Substitutions in a minibinder against a winged helix DNA-binding protein

The target is a winged helix DNA-binding domain-containing protein from Actinomycetota, with the sequence: MSESPRSPGDRSAASDAPAPAFHELIHSPVRLRICGMLRPADEVEFAVLRDILQLKDANLSKNLKLLAEAGLVDLRKEFSPRRNDARKLTWVTLTDAGHAALASHLAALRAIAEGDPLLGP

The starting design is a minibinder of 70 residues: GEEEREEVRRLAEELSREYPEYRSDLESVLNSPEKFDKAVRKQRGISTLANKEEGIMVFAIVVKAVMAQQ

Predicted structure:
């Protein structure tokens, strides 16, 4: 059986906007930026994510743990199948739940900004 | 390596074409060996695997990060 879930071509589901829903865990300056950076990527190495967002290690680690505990990101340390890359790297991925939560949160923010100020949690 | 640098140059051409607002930043990155090296290193730590559109979006983020280094 070949892999069936999430074939590269099936990422077009974004054509149907999700229902707006405010997500307090994502509505943080740091965590919103983390999710936004992860959205267009398959996975991002921890050090690169830290450098792009200009965060200290402890701050990024704390926020990634909060997102992971909520099921919004995955953290992988030994995933180095090609070329025997450094196996001590930490890679971060936005999960399917994370993608959905971010999309619904952005829709809620847009609705609020566009004149529906009563939309909220 | 050379493959990574060629990929970054290709992404820069695509980004410049599809998102004209990045042209000034791209000229700055491409004309500075130091900024170009930073872009290559950051791009290496991001996997986009199969989707060309997502690769362009990721590279746009890398360009903004290189330009924002204080």
């Amino acid at each position: 059986m070949s892999e069936s879930p999430r074939s590269p071509g099936d990422r077009s589901a974004a054509s149907d906007a999700p229902a707006p829903a405010f997500h307090e865990l994502i509505h943080s300056p740091v965590r919103l930026r983390i999710c936004g950076m992860l959205r267009p990527a398959d996975e991002v190495e921890f050090a690169v994510l830290r450098d792009i967002l200009q965060l200290k290690d402890a701050n990024l680690s704390k926020n990634l743990k909060l997102l992971a505990e909520a099921g919004l990101v995955d953290l992988r340390k030994e995933f180095s199948p090609r070329r025997n890359d450094a196996r001590k790297l930490t890679w971060v991925t936005l999960t399917d739940a994370g993608h959905a939560a971010l999309a619904s949160h952005l829709a809620a923010l847009r609705a609020i900004a566009e004149g529906d100020p009563l939309l909220g949690p | 390596g050379e493959e990574e640098r060629e990929e970054v140059r290709r992404l820069a051409e695509e980004l410049s074409r599809e998102y004209p607002e990045y042209r000034s930043d791209l000229e700055s990155v491409l004309n500075s060996p130091e900024k170009f090296d930073k872009a290559v290193r950051k791009q290496r730590g991001i996997s986009t695997l199969a989707n060309k559109e997502e690769g362009i979006m990721v590279f746009a983020i890398v360009v903004k990060a290189v330009m924002a280094q204080q």

The site centres on a target loop that includes P40 to E45, flanked by the hydrophobic helical residues M37, V48 and I52. The binder meets it with helix 3, helix 4 and the loop between them. Binder G45 and S47 form hydrogen bonds with the target backbone, while binder I46 and one face of helix 4 supply most of the side-chain packing.

All structures and binding effects described here are predicted rather than measured. Each round applies one or more substitutions to the baseline, meaning the best design so far, and substitutions always refer to the binder.

Round 1. G45S adds a side chain at the end of helix 3, where the glycine forms a backbone hydrogen bond with target E45. Against the baseline, G45S is predicted to leave the design a poorer binder. The variant cannot be placed reliably on the target, so its contacts are unknown. Glycine may allow a backbone conformation or a close approach that serine hinders.

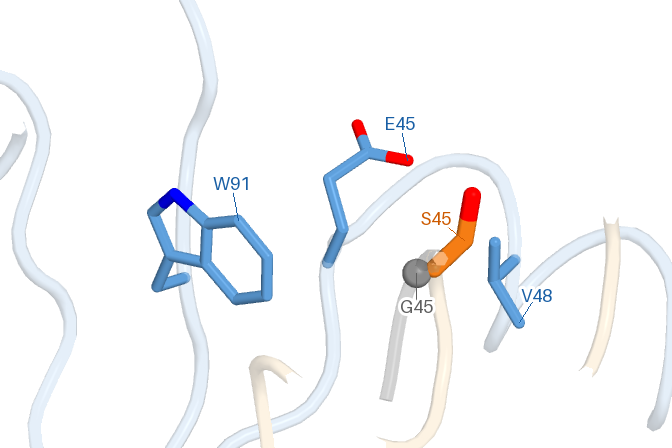
G45S is laid onto the earlier pose, with the old residue in gray, the new side chain in orange and target E45, V48 and W91 in blue. Throughout, dashed lines are the polar contacts of just the one model drawn; the text goes by what most predictions agree on, which may be fewer bonds.

Round 2. V58M lengthens a helix 4 side chain that rests against target P40 and A41. According to the structural model, it decreases binding to the target. No dependable binding geometry emerges, but methionine may be too long for the space beside the target loop.

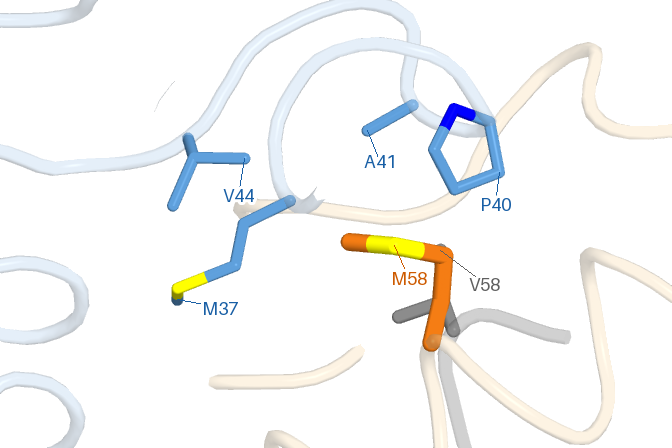
V58M is shown with target M37, P40, A41 and V44.

Round 3. V58A shortens the same valine, removing two methyl groups from the side chain that meets target P40 and A41. I would call it a predicted loser for binding the target. The placement is again uncertain. Since both a longer and a shorter residue fare worse, the position probably suits something of valine's size and branched shape.

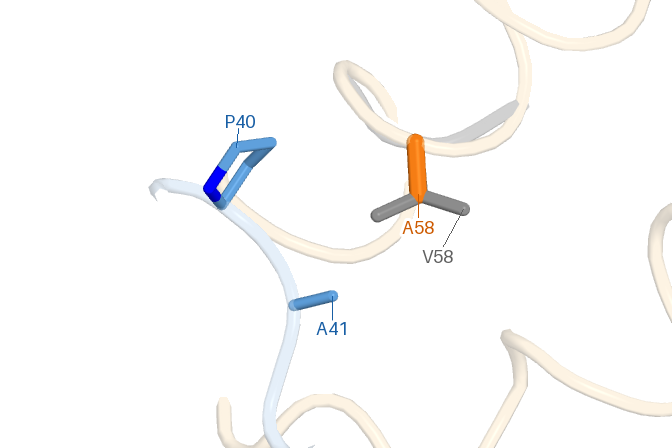
V58A is laid onto the earlier pose beside target P40 and A41.

Round 4. R41L replaces a helix 3 arginine that only grazes target V48. Compared with the baseline, the variant is predicted to be a poorer binder. It has no well-defined position on the target, and so marginal an original contact does not explain the loss.

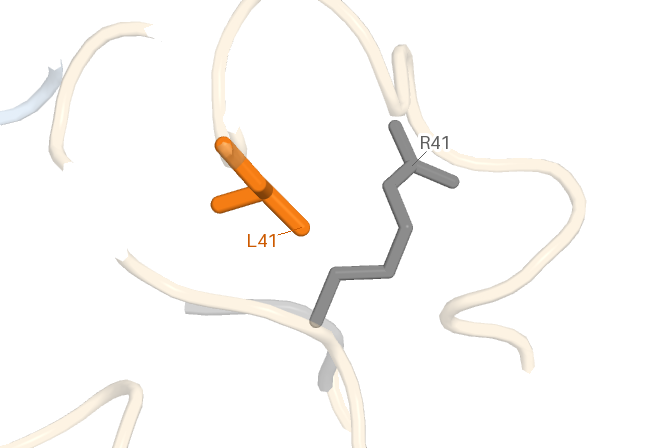
R41L is laid onto the earlier pose, with no target residue near enough to draw.

Round 5. L49F puts an aromatic ring in the binder loop, where leucine lies against target D42. According to the structural model, binding decreases. The new contacts cannot be assigned with confidence, although a bulky nonpolar ring is plausibly a poor neighbour for an aspartate. The starting design remains the baseline.

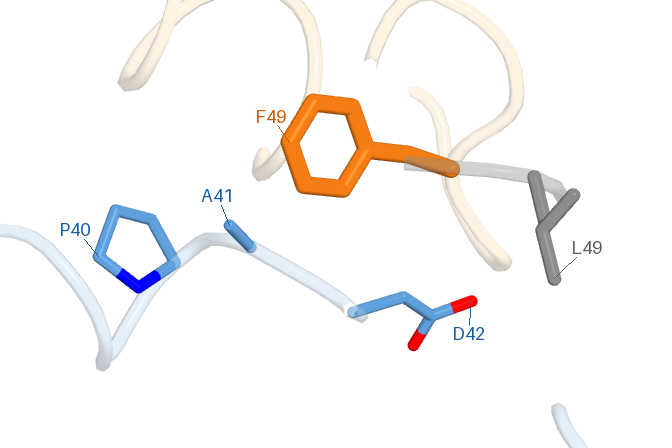
L49F is laid onto the earlier pose beside target P40, A41 and D42.

Round 6. I61H exchanges a helix 4 isoleucine, in contact with target M37, for a flat and more polar ring. I would call it a predicted winner by a large margin, and it enters the baseline. The histidine touches both M37 and I52 of the target. Elsewhere, binder K42 gains packing against target V48 and binder Q69 a hydrogen bond to target D51, while binder I46 loses contact with target M37. The spread of these changes suggests that the ring helps both helices settle onto the site.

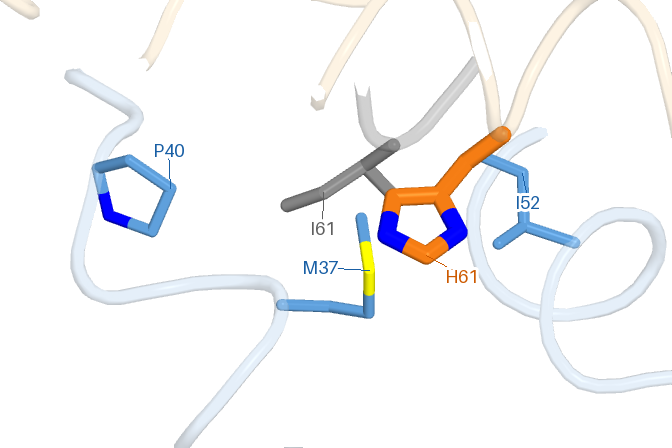
I61H is shown with target M37, P40 and I52.

Round 7. K42L removes the charge from a helix 3 lysine that lies against target V48 and forms a salt bridge with target D51. Against the baseline, it is predicted to leave the design a far poorer binder. Leucine keeps the contact with target V48, but the salt bridge disappears, as does the hydrogen bond from binder Q69 to target D51. Losing both polar links to this aspartate is a plausible cause.

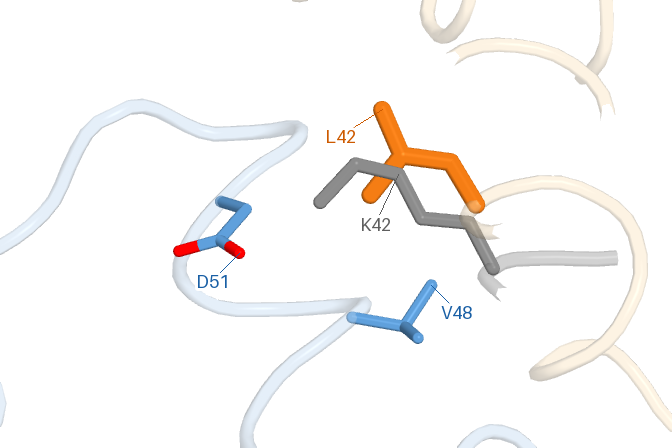
K42L is shown with target V48 and D51.

Round 8. A50E introduces an acid into the binder loop, where alanine both touches target P40 and shares a backbone hydrogen bond with it. According to the structural model, binding decreases sharply. The glutamate keeps no consistent contact with the target, which suggests that a long, charged side chain is incompatible with the close approach that alanine allows.

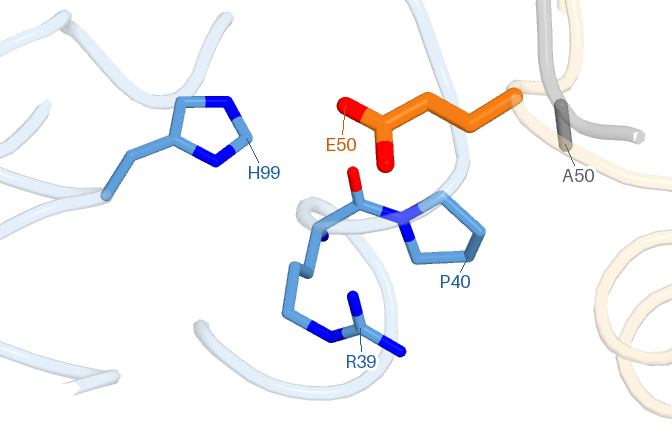
A50E is shown with target R39, P40 and H99.

Round 9. I46F/E54K/A65R alters three contacts together. In the binder loop, I46 meets target V44 and V48. On helix 4, E54 touches target P40 and forms a salt bridge with target R39, while A65 lies against target D51 and I52. I would call the combination a heavy loser for predicted binding. No reliable complex is obtained. Crowding at binder positions 46 and 65 and repulsion between the new lysine and target R39 are all possible, but their effects cannot be separated.

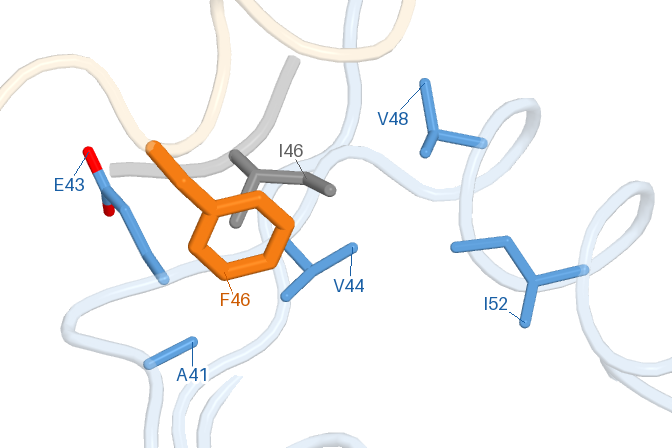
I46F is laid onto the earlier pose beside target A41, E43, V44, V48 and I52.

Round 10. E54N places a shorter, neutral amide where glutamate pairs with target R39 and touches target P40. Against the baseline, it is predicted to make the design a better binder, and it is carried forward. Asparagine gives up the salt bridge but stays against target P40 and adds a hydrogen bond to its backbone. In the binder loop, S47 now packs against target D42, and the backbones of L49 and A50 form hydrogen bonds to that aspartate. The shorter residue seems to let the two loops draw together, outweighing the lost charge pair.

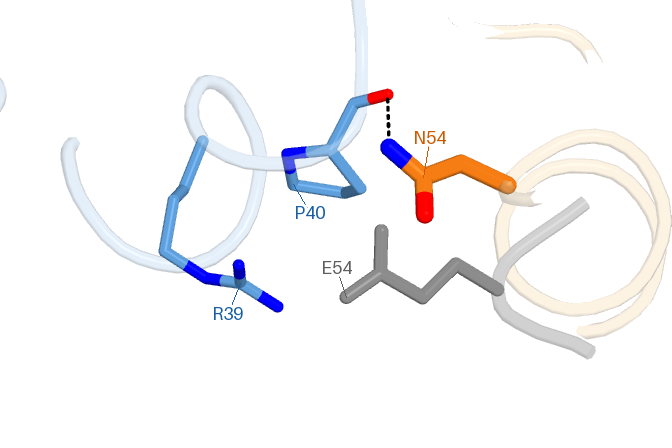
E54N is shown with target R39 and P40.

Round 11. T48V swaps a hydroxyl for a methyl group in the binder loop, where threonine touches target A41 and bonds through its backbone to target D42. According to the structural model, it decreases binding. Valine only brushes target P40, A41 and D42. Binder L49 now packs against all three, but binder L49, A50 and N51 lose their hydrogen bonds to target D42. In this leucine-containing loop, threonine may support the conformation that those bonds need.

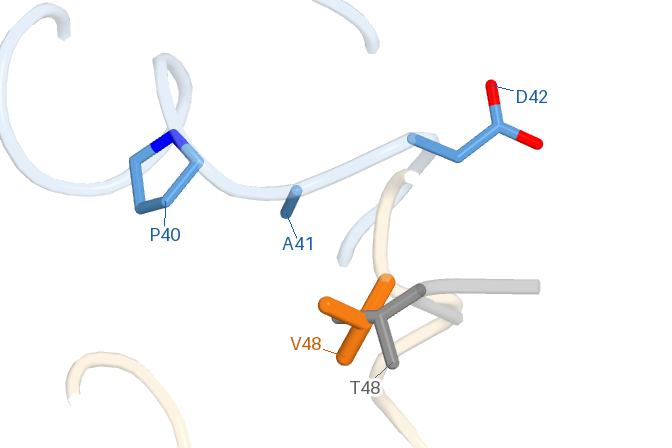
T48V is shown with target P40, A41 and D42.

Round 12. R17E/T48V/L49G combines the same threonine substitution, beside target A41 and D42, with two others. Binder R17, on helix 1, has no lasting target contact, and binder L49 bonds through its backbone to target D42. I would call the set a predicted winner, and all three enter the baseline. Binder E17 stays off the interface and binder V48 only skims target P40 and D42, while the glycine keeps the backbone bond. Binder V58 gains contact with target A41, although binder K42 leaves target V48 and binder S47 loses packing and a hydrogen bond with target D42. Glycine's flexibility may help the loop accommodate valine, but this round alone cannot assign the credit.

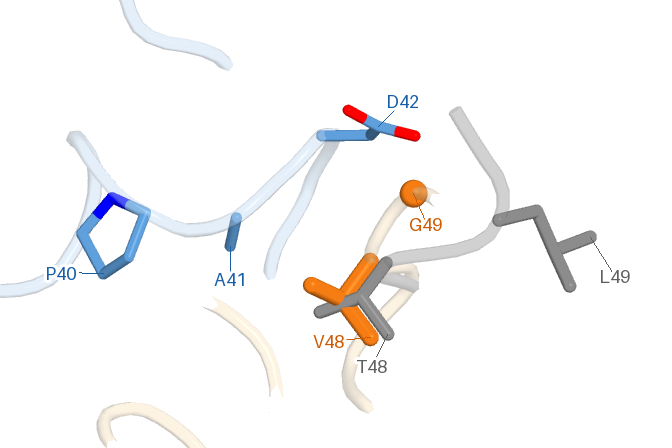
T48V and L49G are shown with target P40, A41 and D42.

Round 13. G49L/H61I/Q69E restores two starting residues and adds an acid near the binder's C terminus. In the baseline, G49 bonds to target D42, H61 lies against target M37 and I52, and Q69 scarcely reaches target D51. Relative to that design, the variant is predicted to be a far poorer binder. Its position on the target is unresolved. Either reversion could be responsible, as could repulsion between the new glutamate and target D51.

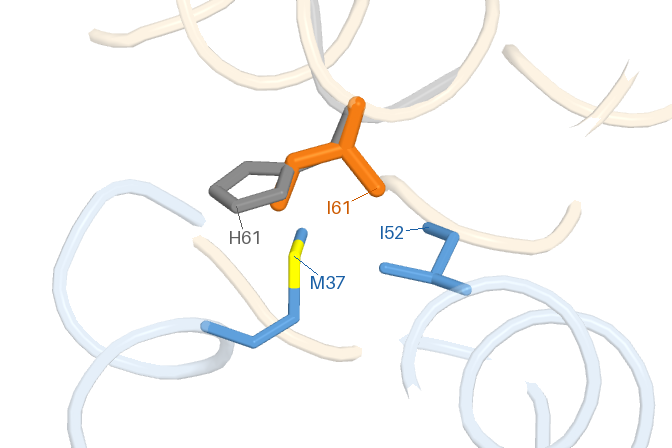
H61I is laid onto the earlier pose beside target M37 and I52.

Round 14. G49L alone replaces the loop glycine whose backbone bonds to target D42. According to the structural model, it greatly decreases binding. Leucine presses against the aspartate and loses the backbone bond, although binder S47 regains a hydrogen bond to the same residue. This isolates glycine as important to the loop established in round 12. With phenylalanine also disfavoured earlier, the likely explanation is that bulk here hampers the backbone's approach to target D42.

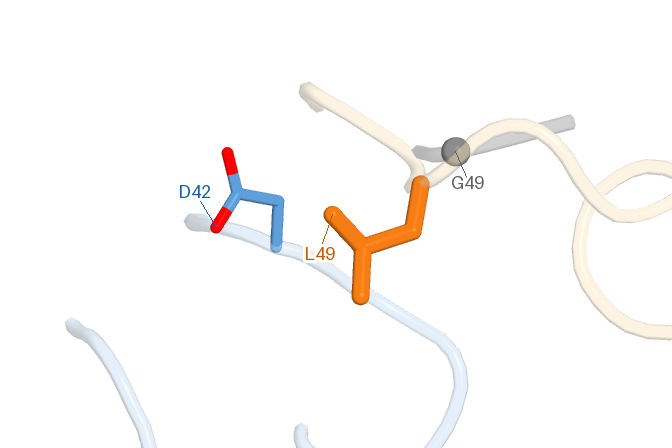
G49L is shown with target D42.

Round 15. K42Y/R44M/S47Y spans helix 3 and the loop. Binder K42 forms a salt bridge with target D51, binder R44 grazes target W91, and binder S47 pairs with the backbone of target D42 and E43. I would call this a predicted loser by a wide margin. The binder shifts on the target, and none of the new residues holds a stable contact. A tyrosine in the closely paired loop may be disruptive, but no single substitution can be blamed.

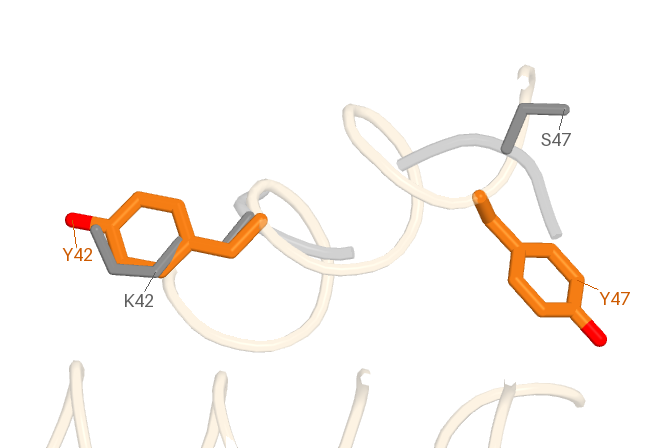
S47Y and K42Y are shown with the old binder laid onto the new pose and no target residue near enough to draw.

Round 16. I46Y places a large aromatic residue where the loop isoleucine meets target V44 and V48. Against the baseline, it is predicted to leave the design a much poorer binder. Tyrosine keeps both contacts and also reaches target A41 and I52, but binder H61 loses its own contact with target I52. The ring probably intrudes on the histidine's space, so touching more of the target need not mean fitting it better.

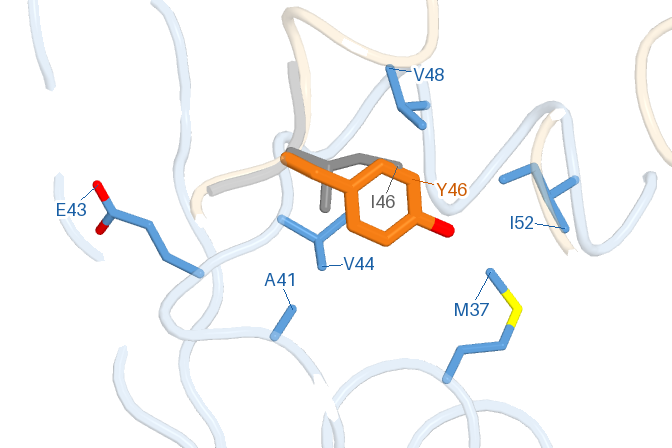
I46Y is shown with target M37, A41, E43, V44, V48 and I52.

Round 17. G49L/N54E/H61I returns three binder positions to their starting residues. Beforehand, G49 bonds to target D42, N54 touches target P40, and H61 meets target M37 and I52. According to the structural model, binding falls steeply. Glutamate and isoleucine keep the same packing partners, but leucine trades the backbone bond for packing, and binder K42 loses its salt bridge with target D51. Because G49L alone causes a large loss, the contribution of the other two reversions is unclear.

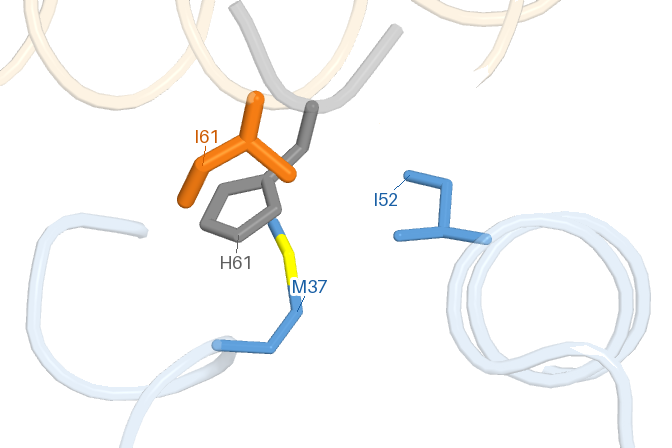
H61I is shown with target M37 and I52.

Round 18. K42I puts a branched hydrophobic residue in place of the helix 3 lysine that pairs with target D51. I would call it neutral for predicted binding, and the baseline keeps lysine. Isoleucine loses the salt bridge but packs against target I52, which may compensate. Leucine made no such contact in round 7, where a hydrogen bond from binder Q69 was also lost. The baselines differ, so the contrast may reflect context as well as side-chain shape.

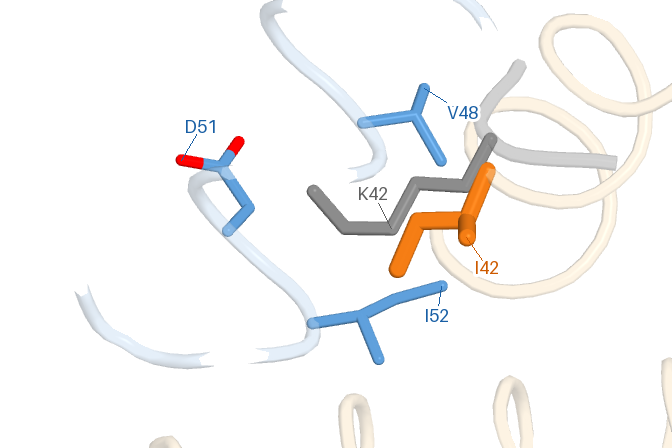
K42I is shown with target V48, D51 and I52.

Round 19. A68K adds a long, basic side chain at the end of helix 4, where alanine makes only glancing contact with target Q54. Against the baseline, it is predicted to leave binding essentially unchanged, and it is not retained. Lysine touches the same residue just as lightly, suggesting a peripheral position with room to spare.

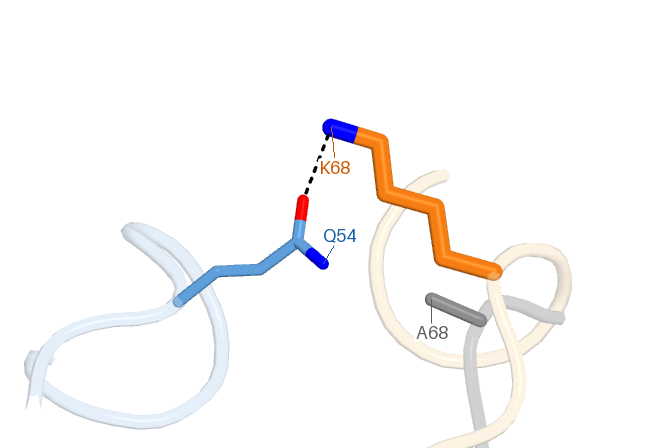
A68K is shown with target Q54.

The best design overall is that of round 12, which carries R17E/T48V/L49G/E54N/I61H. It is predicted to bind far better than the starting design, with a confidently modelled interface. Its sequence is: GEEEREEVRRLAEELSEEYPEYRSDLESVLNSPEKFDKAVRKQRGISVGANKENGIMVFAHVVKAVMAQQ

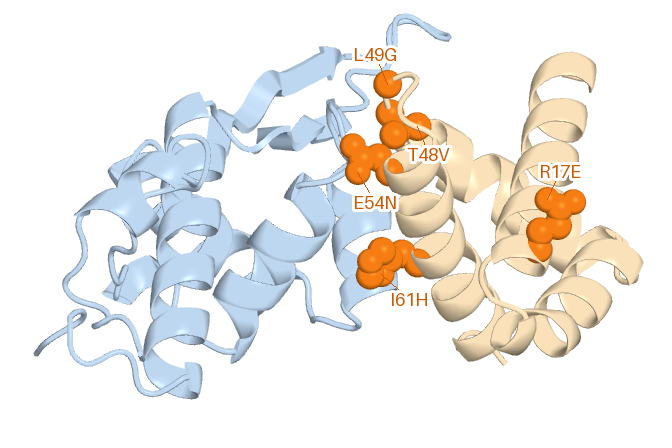
The final complex is shown with the target in pale blue, the binder in pale orange and the side chains that differ from the start as orange spheres.

Taken together, the predictions favour a binder whose backbone lies close along the target loop. Binder G45 pairs with target E45, binder S47 with target D42 and E43, and binder G49 bonds to target D42. Small residues suit this stretch of the binder: glycine at 45 and 49, and alanine rather than glutamate at 50. Valine at binder position 48 is unfavourable alone and appears in an improved design only alongside glycine at 49 and glutamate at 17.

Around this backbone pairing, the predictions favour side chains of moderate size. These are isoleucine at 46 against target V44 and V48, asparagine at 54 against target P40, valine at 58 against target P40 and A41, and histidine at 61 against target M37 and I52. Binder M57 and A65 complete the packing, on target P40 and I52 respectively, though neither is varied alone. Binder position 42 accepts either a lysine paired with target D51 or an isoleucine against target I52, while arginine is preferred to leucine at 41. The changes to avoid, on these predictions, are aromatic bulk in the binder loop, a longer or shorter residue at 58, and any substitution that trades the loop's hydrogen bonds to target D42 for side-chain packing.